The target is a metallopeptidase family protein from an Elusimicrobiota bacterium.

Target sequence: MDMNQFEKIIEEAFNRIPRKFKKILEKENIRLLPRESVPAAVKDKFKNSIVFGVFIGVPHNKRSIFNIQSEPTRIELYKESFVMAFTEQEEMETQIIKTVIHEIGHYFGFSEDELRNYLV

Starting nanobody binder, numbered sequentially: QVQLVESGGGLVQAGGSLRLSCTASGYISRMYRLAWYRQAPGKERELVAAIRNDDKTHYADSVKGRFTISRDNTKNTVSLQMDSLKPEDTAVYYCNAIKLHERGSGADNFWGQGTQVTVSS

Co-folded model of the target and the binder:
């Protein structure tokens, strides 16, 4: 899997999100950022784990006009982690979609049960 | 924390056979994938064989038809039968287990310490 394929699968996952949530993500400039490798800071934080994606920033329901953000809220996804865990392309693609939906759910503060409604 | 312990490495003549075994301290039935990797001196670690929780197998092209991965959930072991060994199979062999998180954000990634396999000509 190259980075172009990875990006397209992430776009497919994003397109599965209901329109009202997509509008909020776009308005708040929340980016889904595909990356080749897991950054050292992320590896240090999650030792002994394969990290598919991370949410960085303040969840939507916890934003405050009195807080000044020093860096953008974003979701990062790591191609090398999926390639390491999966030998079959179809399962890798399924997991990428699941991870994208899951990380978006964290931005909106959804429970795991609520997130399952979006995995169809 | 799952611990993986490899055994069965050693010195063998080309054309011979060797069986590696890996015993886990936790239940292997809960793992998404069990695998054997190898690393020869001066080379990157490479996947040799994998077996999924549904028993689907995967082999590197260099070992297809010669190596067989299997598991025994009762004994909590994963094994690699290596037949028709070649000098280029010489490496440290590592047991690996991956357990997917239900949340979808990551996986636990467990490694053994490795066992040496040396194939003489």
């Amino acid at each position: 899997m190259d980075m172009n394929q990875f990006e397209k699968i992430i776009e497919e996952a994003f397109n599965r999100i209901p329109r009202k949530f997509k509008k909020i993500l776009e308005k708040e400039n929340i980016r889904l950022l595909p990356r080749e490798s897991v950054p050292a800071a992320v590896k240090d934080k999650f030792k002994n784990s394969i990290v598919f994606g991370v949410f960085i920033g303040v969840p939507h329901n916890k934003r405050s006009i009195f807080n000044i953000q020093s860096e953008p809220t974003r979701i990062e996804l790591y191609k090398e982690s999926f390639v390491m865990a999966f030998t079959e392309q179809e399962e890798m693609e399924t997991q990428i979609i699941k991870t994208v939906i899951h990380e978006i759910g964290h931005y909106f503060g959804f429970s795991e049960d609520e997130l399952r409604n979006y995995l169809v | 924390q799952v611990q993986l312990v490899e055994s069965g490495g050693g010195l063998v003549q080309a054309g011979g056979s060797l069986r590696l075994s890996c015993t886990a301290s936790g239940y292997i039935s809960r793992m998404y994938r069990l695998a054997w990797y190898r690393q020869a001196p001066g080379k990157e670690r490479e996947l040799v064989a994998a077996i999924r929780n549904d028993d689907k197998t995967h082999y590197a092209d260099s070992v297809k038809g010669r190596f067989t991965i299997s598991r025994d959930n009762t004994k909590n072991t994963v094994s690699l039968q290596m037949d028709s060994l070649k000098p280029e199979d010489t490496a440290v062999y590592y047991c690996n287990a991956i357990k997917l998180h239900e949340r979808g954000s990551g996986a636990d990634n467990f490694w053994g310490q490795g066992t040496q396999v040396t194939v003489s000509s």

All structures and binding outcomes here are predicted by computation, not measured.

## Ser105 and Asn109

What happens when the binder's CDR3 takes two mutations, Ser105 to Lys and Asn109 to Gly?

The mutant underperforms the starting design in silico, so the start remains the incumbent, the best design so far. Ser105 pairs its backbone with that of target Phe52, whereas Lys105 lies against target His102 and Glu112. Binder Arg103 loses its contact with that histidine and its salt bridge to that glutamate, suggesting that lysine competes with it. Gly109 keeps a backbone hydrogen bond to target Asn48 but gives up packing on Ile50. Either mutation could be responsible.

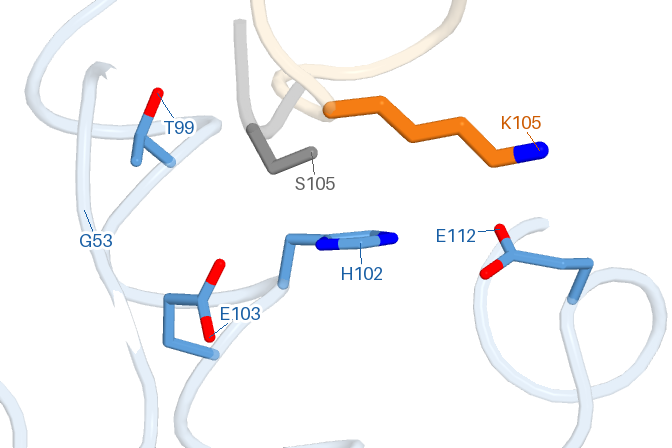
Ser105 to Lys near target His102 and Glu112, with the old side chain gray, the new one orange and target residues blue. Throughout, dashed lines are the polar contacts of just the one model drawn; some don't hold up in repeat predictions, and the text doesn't count them.

## Tyr32

How does the binder respond to Tyr32 to Arg in CDR1?

It underperforms the incumbent in silico. Tyrosine rests against target Phe86 and Glu91 and hydrogen-bonds to the glutamate. Arginine forms a salt bridge with Glu91 but leaves Phe86. Its long, charged side chain may suit this partly aromatic site poorly, despite the opposite charge nearby.

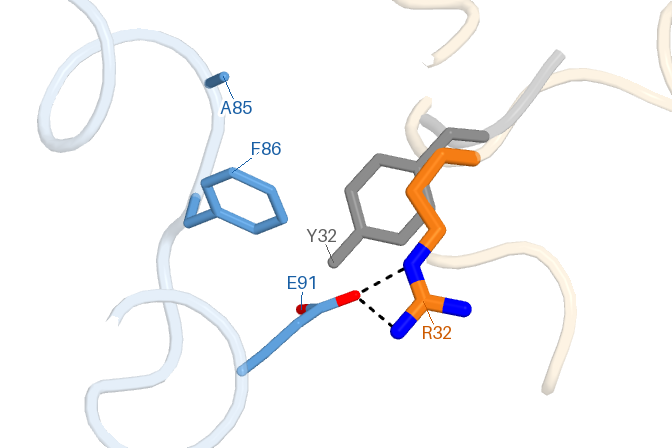
Tyr32 to Arg beside target Ala85, Phe86 and Glu91.

## Gly106

What does Gly106 to Tyr do in CDR3?

This mutant outperforms the start in silico and becomes the incumbent, carrying Tyr106 forward. Glycine only grazes target Ile50, Val51 and Phe52, while tyrosine packs against Ser49 on the same strand. Binder Ala107 and Asn109 gain packing on that strand, and binder Ser105 gains a hydrogen bond to target Glu103, although binder Gly104 loses its bond to target Gln95. Replacing flexible glycine with a large ring plausibly helps seat the loop.

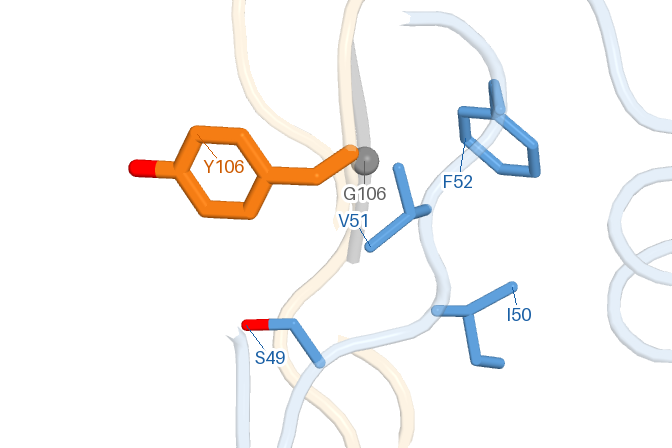
Gly106 to Tyr along target Ser49, Ile50, Val51 and Phe52.

## Arg33 and Tyr106

What follows from Arg33 to Gly in CDR1 together with Tyr106 to Arg in CDR3?

The pair underperforms badly in silico. In the incumbent, Arg33 hydrogen-bonds to the backbone of target Met84, and Tyr106 leans on target Ser49. The mutant cannot be placed reliably on the target, so its contacts are unknown, and neither mutation can be singled out.

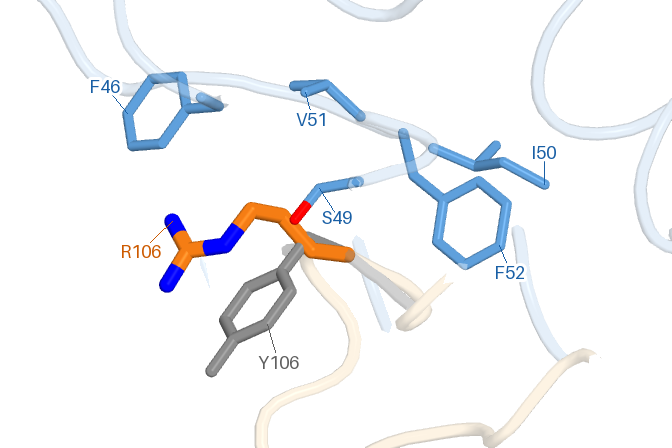
Tyr106 to Arg with target Phe46, Ser49 and Val51.

## Ile98

Does Ile98 to Met in CDR3 make a difference?

Yes, it underperforms the incumbent in silico. Both side chains touch target Ile50 and Ala85, and binder Gly104 even regains its bond to target Gln95, so the contacts do not explain the result. Branched isoleucine may simply fit this nonpolar patch better than the more flexible methionine.

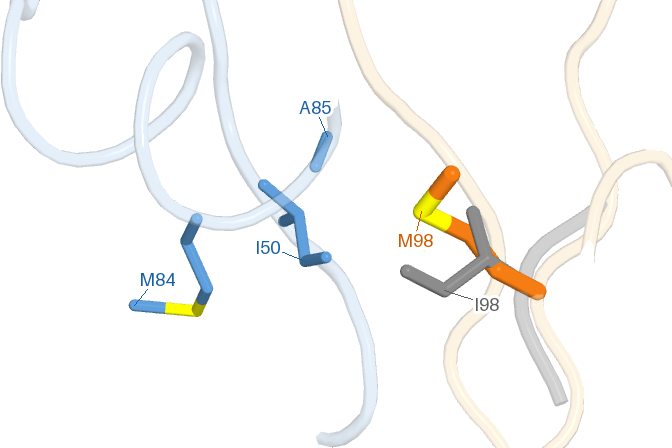
Ile98 to Met near target Ile50, Met84 and Ala85.

## Tyr32 and Asn109

How do Tyr32 to Gly in CDR1 and Asn109 to Lys in CDR3 fare together?

In silico, they underperform by a wide margin. Gly32 has no stable contact to replace tyrosine's with target Phe86 and Glu91. Lys109 holds on to target Asn48 and Ile50 but loses Ser49. Binder Arg33 also loses its bond to target Met84, and new contacts from binder Arg52 and Asp108 apparently do not compensate. Glycine may loosen CDR1 and unsettle its neighbor Arg33, though the lysine could also contribute.

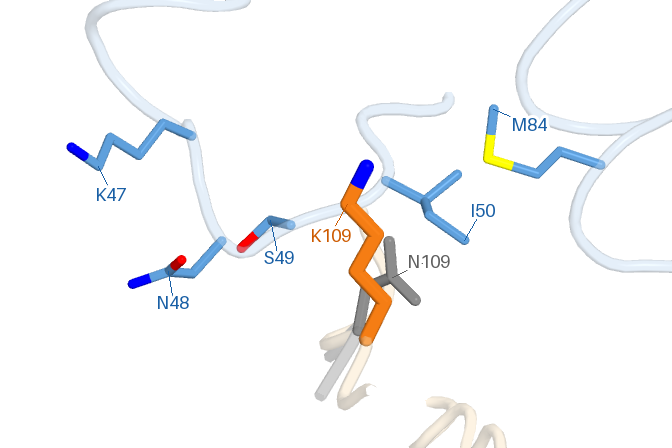
Asn109 to Lys beside target Asn48, Ser49 and Ile50.

## Ser105

What is the effect of Ser105 to Val in CDR3?

The mutant roughly matches the incumbent in silico, and serine stays. Valine preserves backbone pairing with target Phe52, drops the pairing with Gly53, and packs against Glu103 where serine offered a hydrogen bond. Binder Gly104 recovers its bond to target Gln95. The serine hydroxyl therefore seems dispensable.

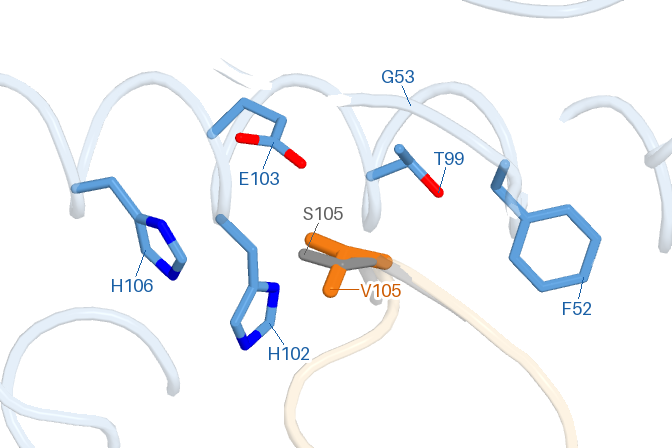
Ser105 to Val among target Phe52, Gly53 and Glu103.

## Asn109

What comes of lengthening a CDR3 amide, with Asn109 to Gln?

Performance in silico is about level, so asparagine is retained. Glutamine keeps the backbone bond to target Asn48 and the packing on Ile50. Contact with target Ser49 disappears, while binder Trp111 meets target Met84. A similar side chain may be tolerated because the hydrogen bond here comes from the main chain.

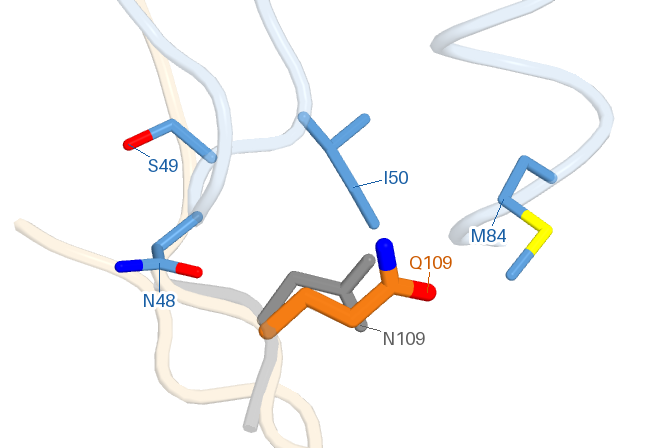
Asn109 to Gln near target Asn48, Ser49, Ile50 and Met84.

## Arg33 and Tyr106 revisited

Where do Arg33 to Gln and Tyr106 to Gly leave the binder?

It underperforms the incumbent heavily in silico. Gln33 loses the bond to target Met84 and only brushes Thr87, while Gly106 gives up the packing on target Ser49. Binder His58 also parts from target Thr87, and binder Asn109 from target Asn48 and Ser49. Undoing the earlier gain at position 106 probably accounts for some of the drop, but each mutation's share is uncertain.

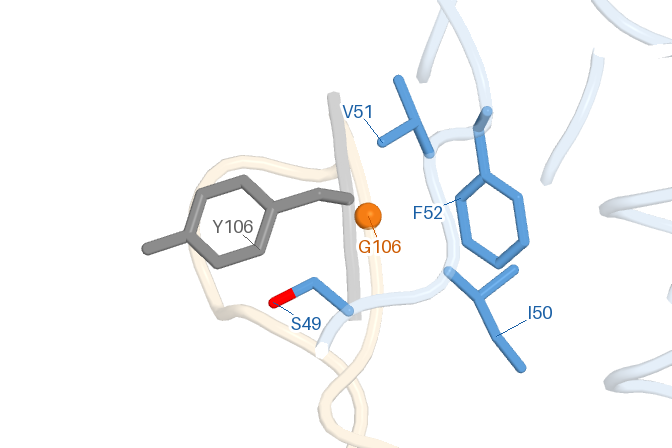
Tyr106 to Gly along target Ser49, Ile50, Val51 and Phe52.

## Arg33 alone

How does Arg33 to Val behave as a single CDR1 mutation?

It underperforms severely in silico. Valine makes only glancing contact with target Ala85, and the bond to the Met84 backbone is gone, with no other contacts changing. This isolates the importance of binder Arg33. Arginine probably supplies both the reach and the hydrogen-bond donor for a backbone carbonyl, which a short, nonpolar side chain cannot.

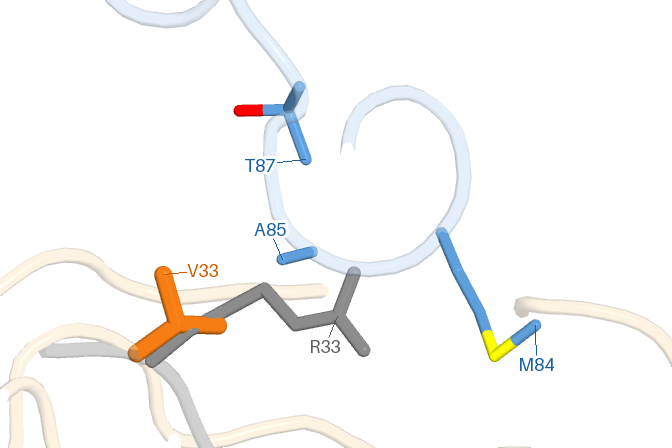
Arg33 to Val beside target Met84, Ala85 and Thr87.

## Arg52

Does Arg52 to Lys in CDR2 matter?

The two designs are about even in silico, and the incumbent stands. Arginine makes a salt bridge to target Glu91, and lysine bridges to both Glu88 and Glu91. Either positive side chain appears to suit this acidic patch, but the extra pairing brings no clear predicted benefit.

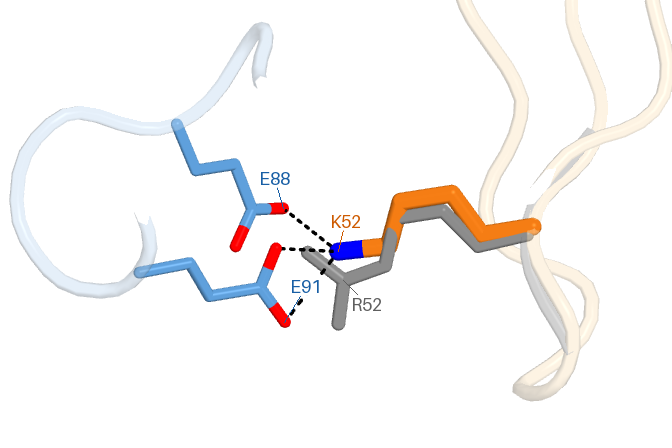
Arg52 to Lys with target Glu88 and Glu91.

## Arg33 and Ser105

What results from combining Arg33 to Tyr in CDR1 with Ser105 to Ala in CDR3?

This mutant greatly underperforms in silico. No dependable binding arrangement emerges to compare with the incumbent, where Arg33 bonds to target Met84 and Ser105 to target Phe52, Gly53 and Glu103. Since valine is tolerated at position 105 but costly at 33, losing arginine is the likelier cause, though the pair cannot prove it.

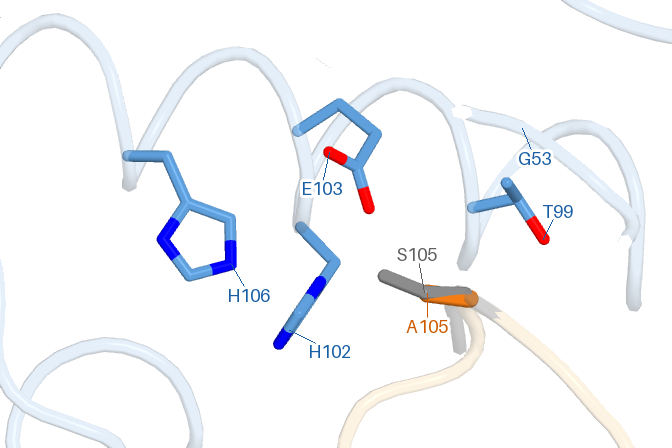
Ser105 to Ala near target Gly53, His102 and Glu103.

## Tyr32 revisited

What if CDR1 gains a negative charge through Tyr32 to Asp?

The mutant performs much like the incumbent in silico and is not adopted. Aspartate makes no persistent target contact, giving up tyrosine's interactions with Phe86 and Glu91. The ring thus appears optional, and its loss alone is unlikely to explain the earlier arginine and glycine mutants. The contacts leave open why aspartate is tolerated.

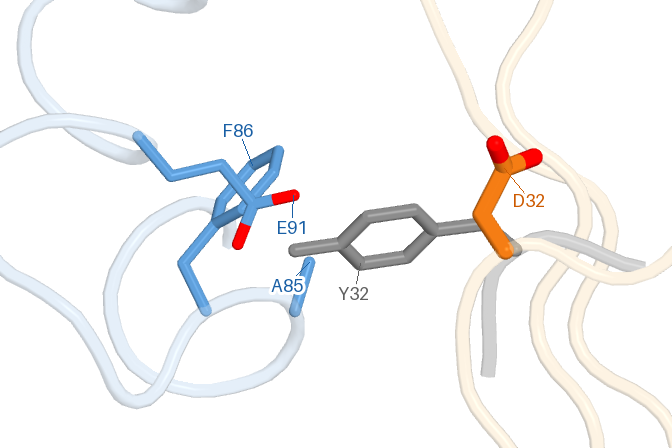
Tyr32 to Asp beside target Ala85, Phe86 and Glu91.

## Arg103

How does Arg103 to Lys in CDR3 compare?

It comes out roughly equal in silico, so arginine remains. Both residues lie against target Glu112, suggesting that either long, positive side chain serves beside this acidic residue.

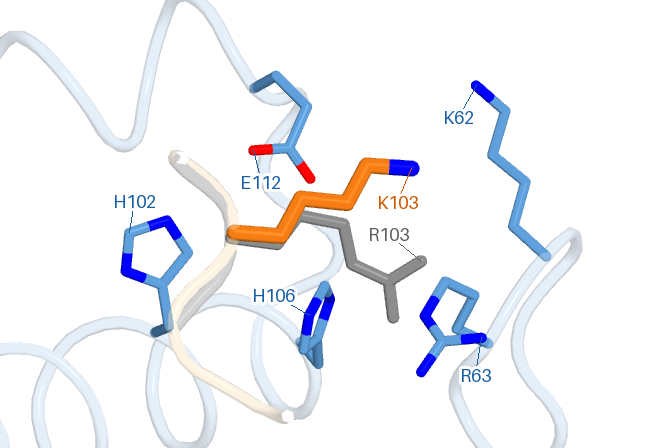
Arg103 to Lys near target His102, His106 and Glu112.

## Arg52 and Gly104

What happens with Arg52 to Gln in CDR2 plus Gly104 to Arg in CDR3?

The mutant outperforms the incumbent in silico, and both mutations are kept. Gln52 replaces the salt bridge to target Glu91 with hydrogen bonds to Thr87 and Glu91. Arg104 loses glycine's backbone bond to target Thr99 and finds no lasting partner, yet binder Tyr106 gains packing on target Phe46 and Val51. The gain could reflect the amide's fit at a polar site, a reshaped CDR3, or both.

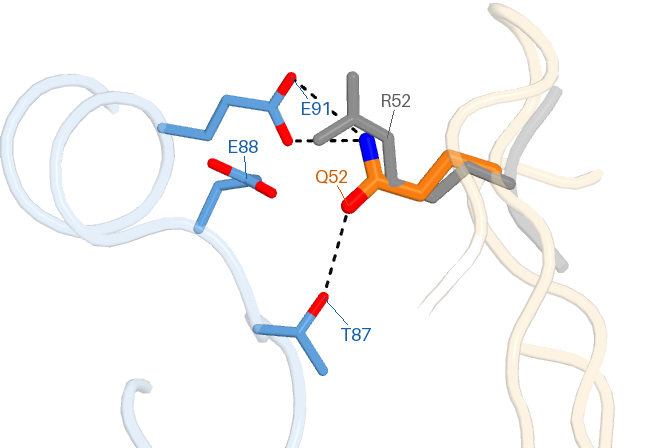
Arg52 to Gln with target Thr87, Glu88 and Glu91.

## The resulting design

The best design overall carries Arg52 to Gln, Gly104 to Arg and Gly106 to Tyr. It outperforms the start in silico, with moderate confidence in its predicted interface.

Final sequence: QVQLVESGGGLVQAGGSLRLSCTASGYISRMYRLAWYRQAPGKERELVAAIQNDDKTHYADSVKGRFTISRDNTKNTVSLQMDSLKPEDTAVYYCNAIKLHERRSYADNFWGQGTQVTVSS

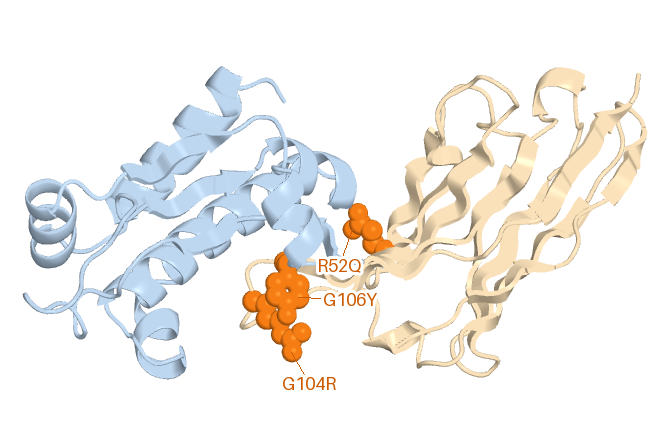
The final complex, with the target pale blue, the binder pale orange and side chains that differ from the start as orange spheres.

## What this target wants

The predictions favor a CDR3 whose backbone, at positions 105, 107 and 109, pairs with the target stretch from Asn48 to Gly53. Tyrosine at binder position 106 adds packing alongside and is the only gain traced to a single mutation. Binder Ile98 and Leu100 cover nonpolar target residues, with isoleucine preferred to methionine at 98.

In CDR1, they favor Arg33 reaching the backbone of target Met84. Binder position 52 suits a hydrogen-bond donor facing target Glu91: arginine, lysine or, in combination with Arg104, glutamine. The binder also tolerates Asp32, Lys103, Val105 and Gln109 individually.

Above all, the predictions argue against replacing binder Arg33. They also disfavor Arg32, Gly32 combined with Lys109, and Lys105 combined with Gly109.